Reshaping a minibinder against acylphosphatase

The target, an acylphosphatase from Jeotgalibaca: MENVKIVVQGKVQGVGFRYHTKTLADQIGILGTVENQSDGSVLIHASSNKEDLQTFVSQLKNKKPSFAVIDDVTVTTENDLPNYNSFKIVYP

The starting binder, 94 residues long: HPTPEDKKEFRKFLEKALETLEEQLALILYLKARVKDQVAVDIENMIRDAISQVEYLLSLNNKDIEEHQVESVKRDARFRRRKIRDFLEYLARQ

The target's site centres on a loop, Gly14 to Gly16, that runs into a helix, Phe17 to His20. Around it lie Lys11 on a strand and the loop residues Pro65, Ser66, Phe67 and Tyr91. The binder meets it with its second and third helices.

All structures and binding effects here are computed, not measured, and may be mistaken. Each step swaps binder residues in the incumbent, the best design so far, and swaps carry forward only when they produce a new incumbent.

1. What happens on swapping aspartate 76 to valine and phenylalanine 79 to tyrosine? Asp76 grazes the target's Gly14, while Phe79 rests on its Lys11, Val15 and Phe67. Computed binding goes down sharply. Val76 settles against Gly14, but Tyr79 loses Phe67. The added hydroxyl may suit this nonpolar patch poorly, though either swap could be responsible.

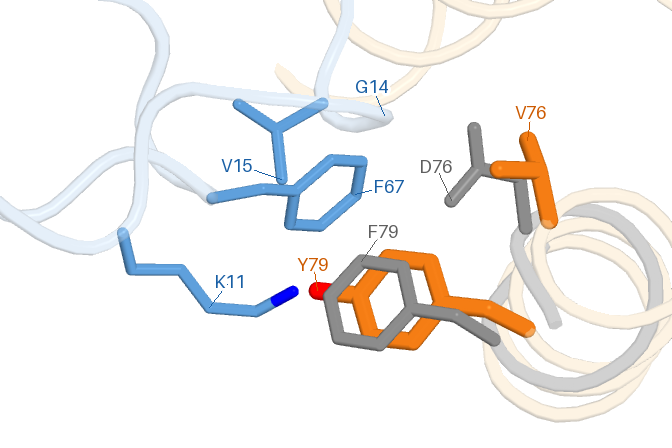
Phenylalanine 79 to tyrosine and aspartate 76 to valine near the target's Lys11, Gly14, Val15 and Phe67, with old side chains gray, new ones orange and target residues blue. Here and below, any dashes link polar atoms that lie close in one sampled model; the text follows the consensus of the predictions, so the two can differ.

2. How about tyrosine 56 to histidine, where the ring lies against the target's Tyr91? The variant is a better predicted binder and becomes the incumbent. His56 touches the same residue, so the contacts leave the gain unexplained.

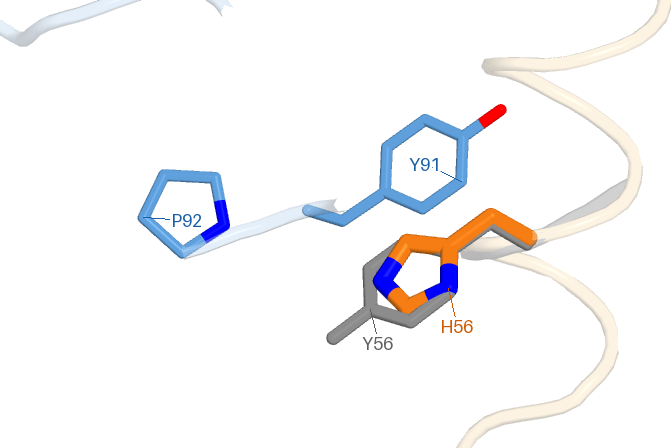
Tyrosine 56 to histidine beside the target's Tyr91 and Pro92.

3. What follows from aspartate 42 to leucine with lysine 83 to tyrosine? Asp42 touches the target's Pro65, Ser66 and Phe67 and hydrogen-bonds to Ser66, backbone included; Lys83 leans on Phe67. The calculation strongly disfavors the pair and finds no reliable placement for the binder. Leucine cannot make aspartate's hydrogen bonds, a plausible cause, although Tyr83 may contribute.

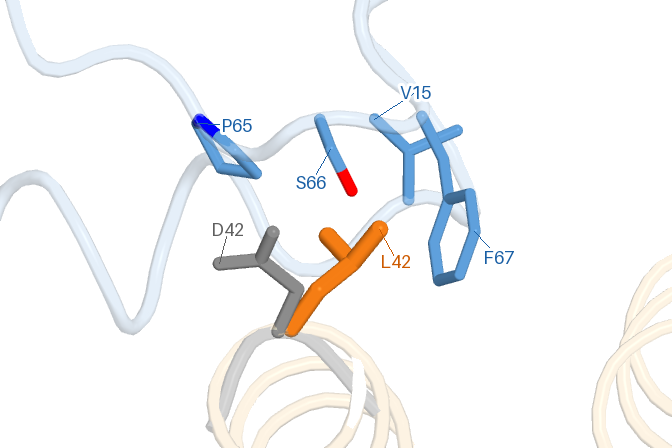
Aspartate 42 to leucine, overlaid on the earlier pose, near the target's Pro65, Ser66 and Phe67.

4. What about asparagine 45 to valine and serine 52 to tryptophan? Asn45 contacts the target's Tyr19, and Ser52 hydrogen-bonds to its Tyr91. This design is predicted to bind more weakly. Val45 adds the target's Gly16, and Trp52 spreads across its Tyr19, Ile89 and Tyr91. However, the binder's Asp49 loses a hydrogen bond to Tyr19's backbone, so the bulky ring may be nudging the helix out of position.

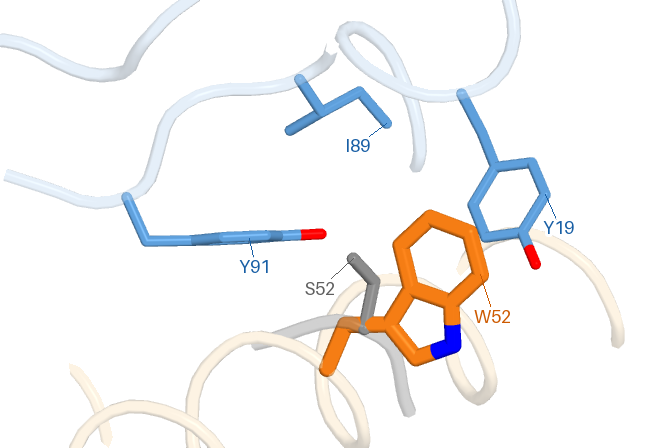
Serine 52 to tryptophan among the target's Tyr19, Ile89 and Tyr91.

5. Arg48 lies along the target's Tyr19, so what does arginine 48 to leucine do? It is predicted to weaken binding. Leu48 still meets Tyr19, while the binder's Asp42 slips off the target's Phe67. Neither observation clearly accounts for the drop.

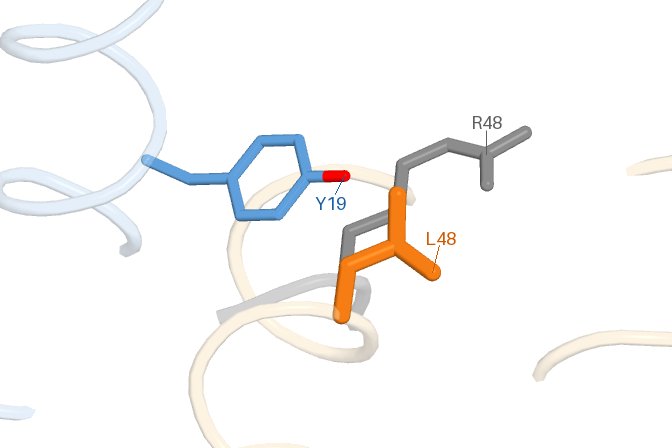
Arginine 48 to leucine against the target's Tyr19.

6. What comes of aspartate 49 to glutamine? Asp49 sits against the target's Gly16, Arg18 and Tyr19, hydrogen-bonds to the backbone of the last two and forms a salt bridge with Arg18. The result is a far poorer predicted binder, with no dependable docked arrangement. Backbone NH groups at the start of a helix welcome a negative charge, as does arginine, so a neutral amide probably cannot stand in.

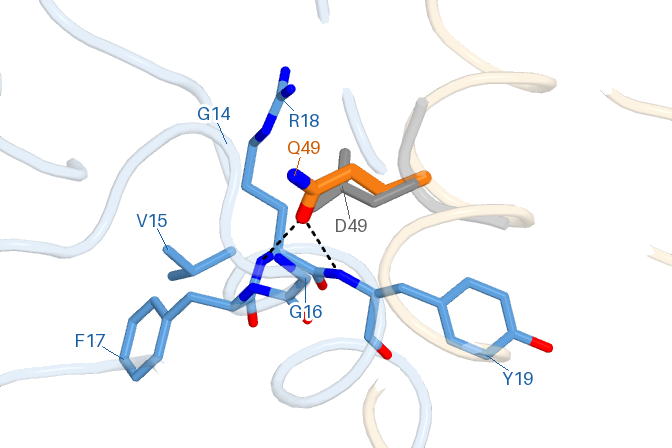
Aspartate 49 to glutamine beside the target's Gly14 through Tyr19.

7. How do isoleucine 43 to tyrosine and glutamine 53 to leucine fare? Ile43 touches the target's Phe67; Gln53 hydrogen-bonds to its Arg18 and rests on Tyr91. Computed binding goes down a long way. Both replacements keep their packing partners, but the bond from position 53 to Arg18 is gone. The binder's Asp42 and Phe79 also leave Phe67, and Asp49 loses its bond to Tyr19. Crowding at 43 and lost polarity at 53 are both plausible causes.

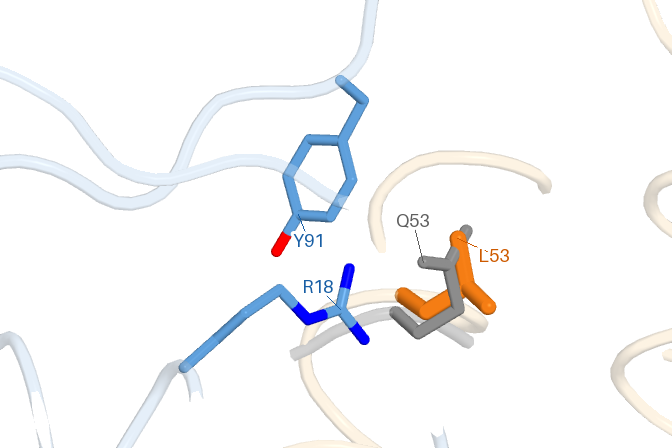
Glutamine 53 to leucine near the target's Arg18 and Tyr91.

8. What is the effect of isoleucine 43 to valine with methionine 46 to proline? Both original residues contact the target's Phe67, and Met46 also covers Val15. The combination is heavily disfavored by the calculation, and the binder's position becomes uncertain. Proline likely disrupts the second helix, and both swaps remove nonpolar bulk.

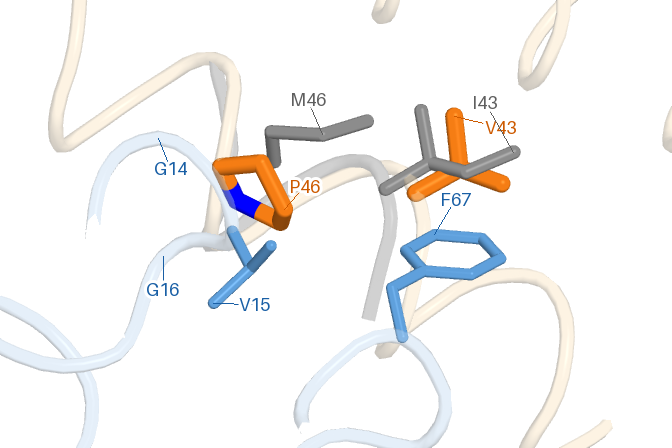
Methionine 46 to proline and isoleucine 43 to valine, overlaid on the earlier pose, near the target's Val15 and Phe67.

9. And valine 39 to isoleucine with aspartate 49 to serine? Val39 only brushes the target's Phe67, whereas Asp49 engages its Gly16, Arg18 and Tyr19. The variant is predicted to bind much more weakly. Ile39 stays peripheral, and Ser49 retains just the hydrogen bond to Tyr19's backbone. As in step 6, the missing negative charge is the likely problem.

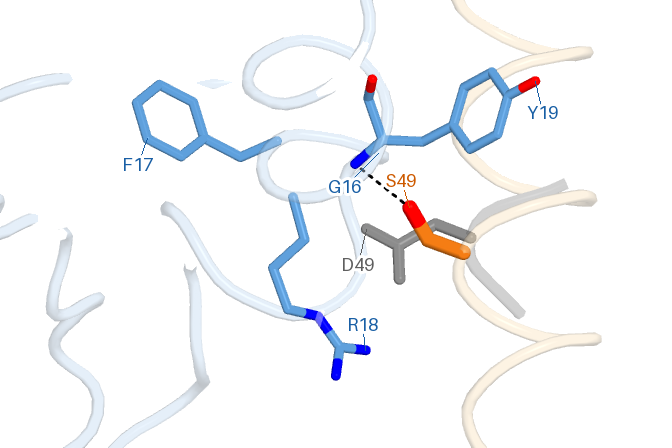
Aspartate 49 to serine beside the target's Gly16 through Tyr19.

10. Where do asparagine 45 to isoleucine and aspartate 49 to glutamate lead? Both old residues touch the target's Tyr19, and Asp49 supplies two backbone hydrogen bonds and the Arg18 salt bridge. Computed binding goes up, giving a new incumbent. Ile45 meets the target's Gly16 instead. Glu49 keeps the salt bridge and bonds to the backbone of Gly16, Phe17, Arg18 and Tyr19. Its extra carbon probably seats the charge deeper in the loop, though Ile45 may share the credit.

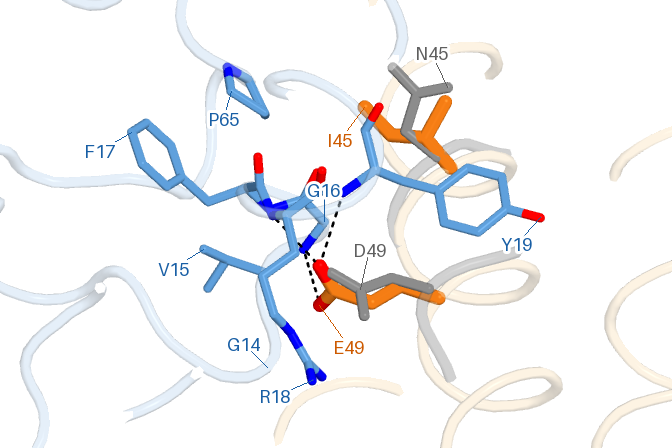
Aspartate 49 to glutamate and asparagine 45 to isoleucine by the target's Gly14 through Tyr19 and Pro65.

11. What does aspartate 76 to isoleucine do at a position that scarcely reaches the target's Gly14? It makes a poorer predicted binder. Ile76 presses closer to Gly14, as valine did in step 1. Perhaps a branched, nonpolar side chain gains too little from glycine to offset the loss of a polar one.

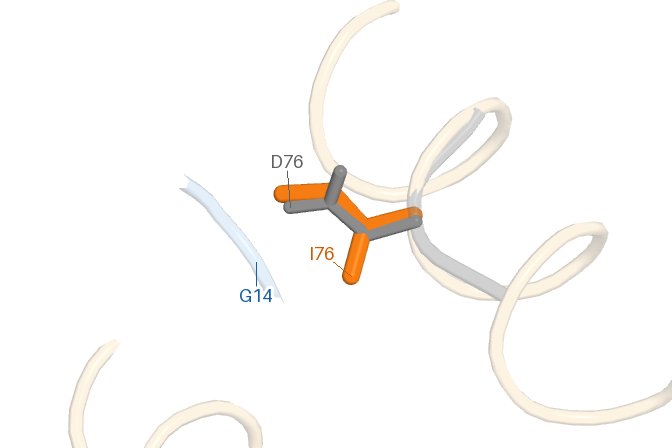
Aspartate 76 to isoleucine near the target's Gly14.

12. With His56 resting on the target's Tyr91, what happens on returning histidine 56 to tyrosine? Predicted binding is about the same, and histidine stays. Tyr56 makes the same contact, so the advantage seen in step 2 seems not to hold in every background.

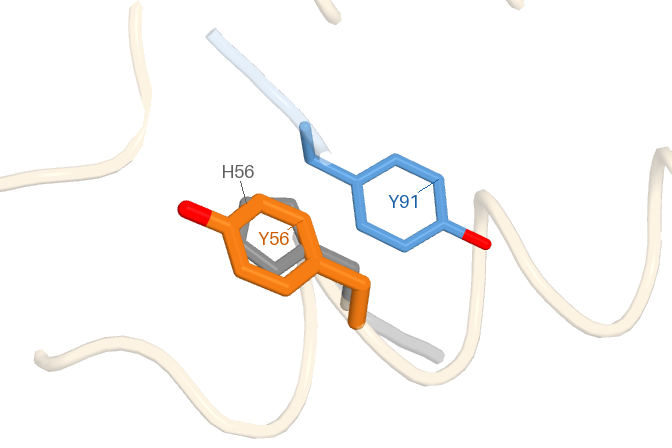
Histidine 56 to tyrosine beside the target's Tyr91.

13. How does the design respond to glutamate 49 to glycine and glutamine 53 to glycine? Glu49 bonds along the target's backbone from Gly16 to Tyr19, both residues engage Arg18, and Gln53 touches Tyr91. The swaps are predicted to weaken binding severely. The glycines merely skim Tyr19 and Tyr91, respectively. The lost polar network probably explains it, and glycine may also loosen the helix.

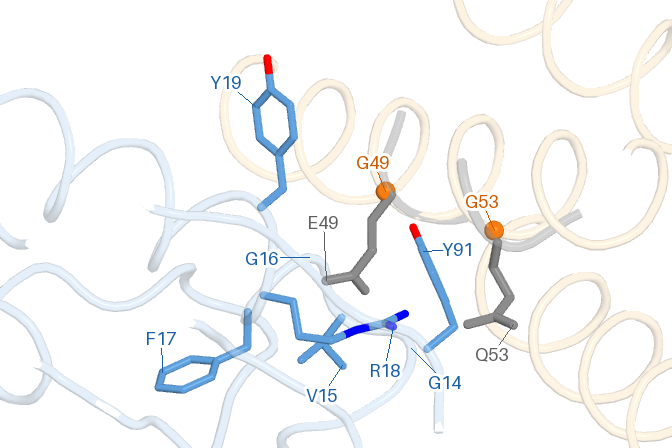
Glutamate 49 and glutamine 53 to glycine, facing the target's Gly14 through Tyr19 and Tyr91.

14. What results from arginine 48 to leucine with glutamine 53 to aspartate? Arg48 contacts the target's Tyr19, and Gln53 its Arg18 and Tyr91. The pair is favored by the calculation and enters the incumbent. Leu48 stays on Tyr19, while Asp53 forms a second salt bridge to Arg18 and hydrogen-bonds to Tyr91. Since Leu48 alone was unfavorable in step 5, the new acid is the likelier source of the gain, although the background has changed.

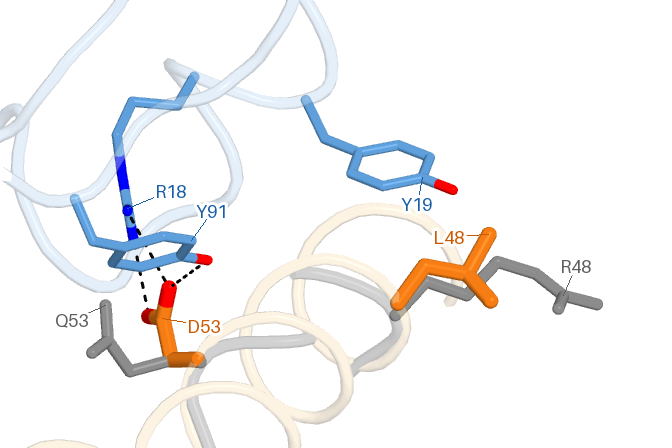
Glutamine 53 to aspartate and arginine 48 to leucine near the target's Arg18, Tyr19 and Tyr91.

15. What about methionine 46 to tryptophan and serine 52 to valine? Met46 covers the target's Val15 and Phe67, and Ser52 hydrogen-bonds to its Tyr91. This variant is predicted to bind more tightly and takes over as incumbent. Trp46 spans the target's Gly14, Val15, Gly16 and Phe67 and hydrogen-bonds to Gly14's backbone. Val52 trades the Tyr91 bond for contact with Tyr19, and the binder's Ile45 shifts from Gly16 to His20. A broad ring bearing an NH seems suited to this glycine-rich loop, but neither swap is tested alone.

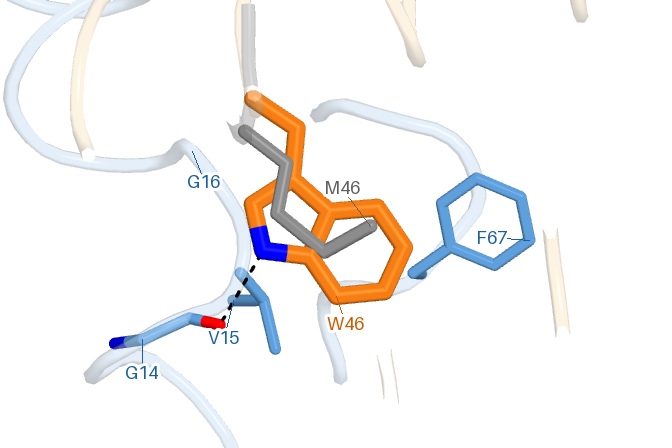
Methionine 46 to tryptophan against the target's Gly14, Val15, Gly16 and Phe67.

16. How do leucine 48 to phenylalanine and glutamate 49 to arginine turn out? Leu48 rests on the target's Tyr19, and Glu49 holds its loop backbone and Arg18. Computed binding goes down steeply, and no credible complex emerges. Arg49 presumably brings positive charge to a pocket that prefers negative, while Phe48's share is unknown.

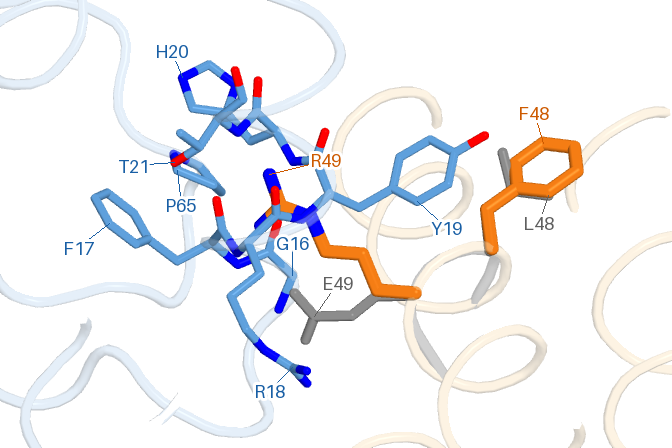
Glutamate 49 to arginine and leucine 48 to phenylalanine, overlaid on the earlier pose, near the target's Gly16 through Thr21 and Pro65.

17. What does lysine 83 to tyrosine do by itself, where lysine leans on the target's Phe67? The calculation disfavors it. Tyr83 keeps that contact, but the binder's Trp46 loses the target's Gly16, and Asp42 shifts its packing from Ser66 to Phe67. The ring may jostle its neighbours, which could also have contributed in step 3.

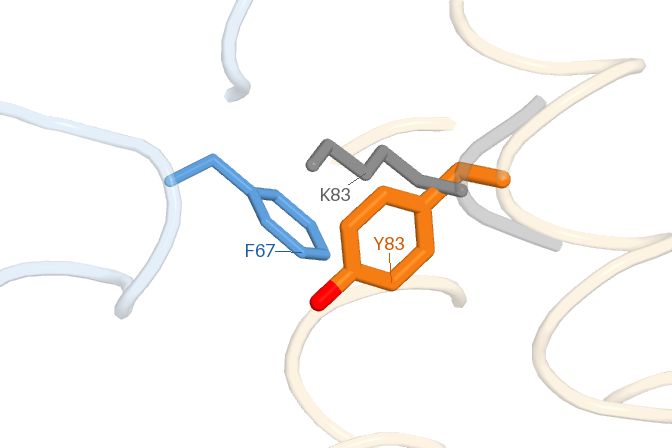
Lysine 83 to tyrosine beside the target's Phe67.

The best design overall comes from step 15 and carries Ile45, Trp46, Leu48, Glu49, Val52, Asp53 and His56. It is a far better predicted binder than the start, with a confidently modelled interface.

Its sequence: HPTPEDKKEFRKFLEKALETLEEQLALILYLKARVKDQVAVDIEIWILEAIVDVEHLLSLNNKDIEEHQVESVKRDARFRRRKIRDFLEYLARQ

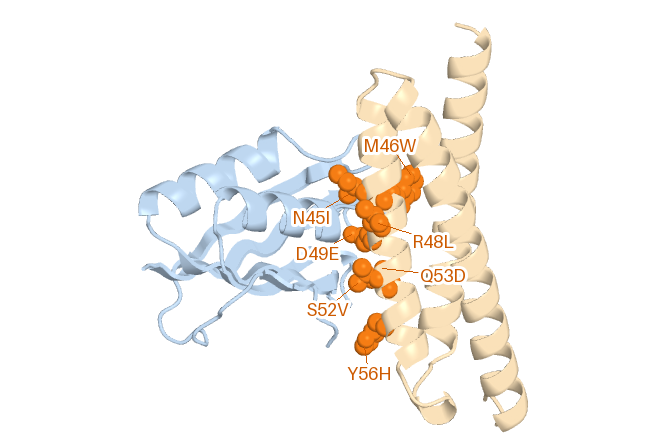
The final complex, with the target pale blue, the binder pale orange and side chains that differ from the start shown as orange spheres.

What does this target want from a binder? The predictions favor, above all, an acid at binder position 49, with glutamate reaching the target's backbone from Gly16 to Tyr19 and pairing with Arg18. They also favor a second acid at 53 for Arg18 and Tyr91, and keeping Asp42 for its hydrogen bonds to Ser66.

Around these polar anchors, the favored design lays Trp46 over the target's glycine-rich loop, Ile43 and Lys83 on Phe67, Phe79 on Lys11, and Ile45, Leu48 and Val52 around Tyr19. Several of these arrive in pairs, so their individual worth is uncertain. Position 56 accepts histidine or tyrosine against Tyr91.

The predictions argue against neutral or positive residues at 49, isoleucine at 76 and tyrosine at 83. On the evidence of paired swaps, they also discourage proline or glycine in the second helix and larger rings at 43, 52 and 79. Extra contact alone does not reliably improve predicted binding.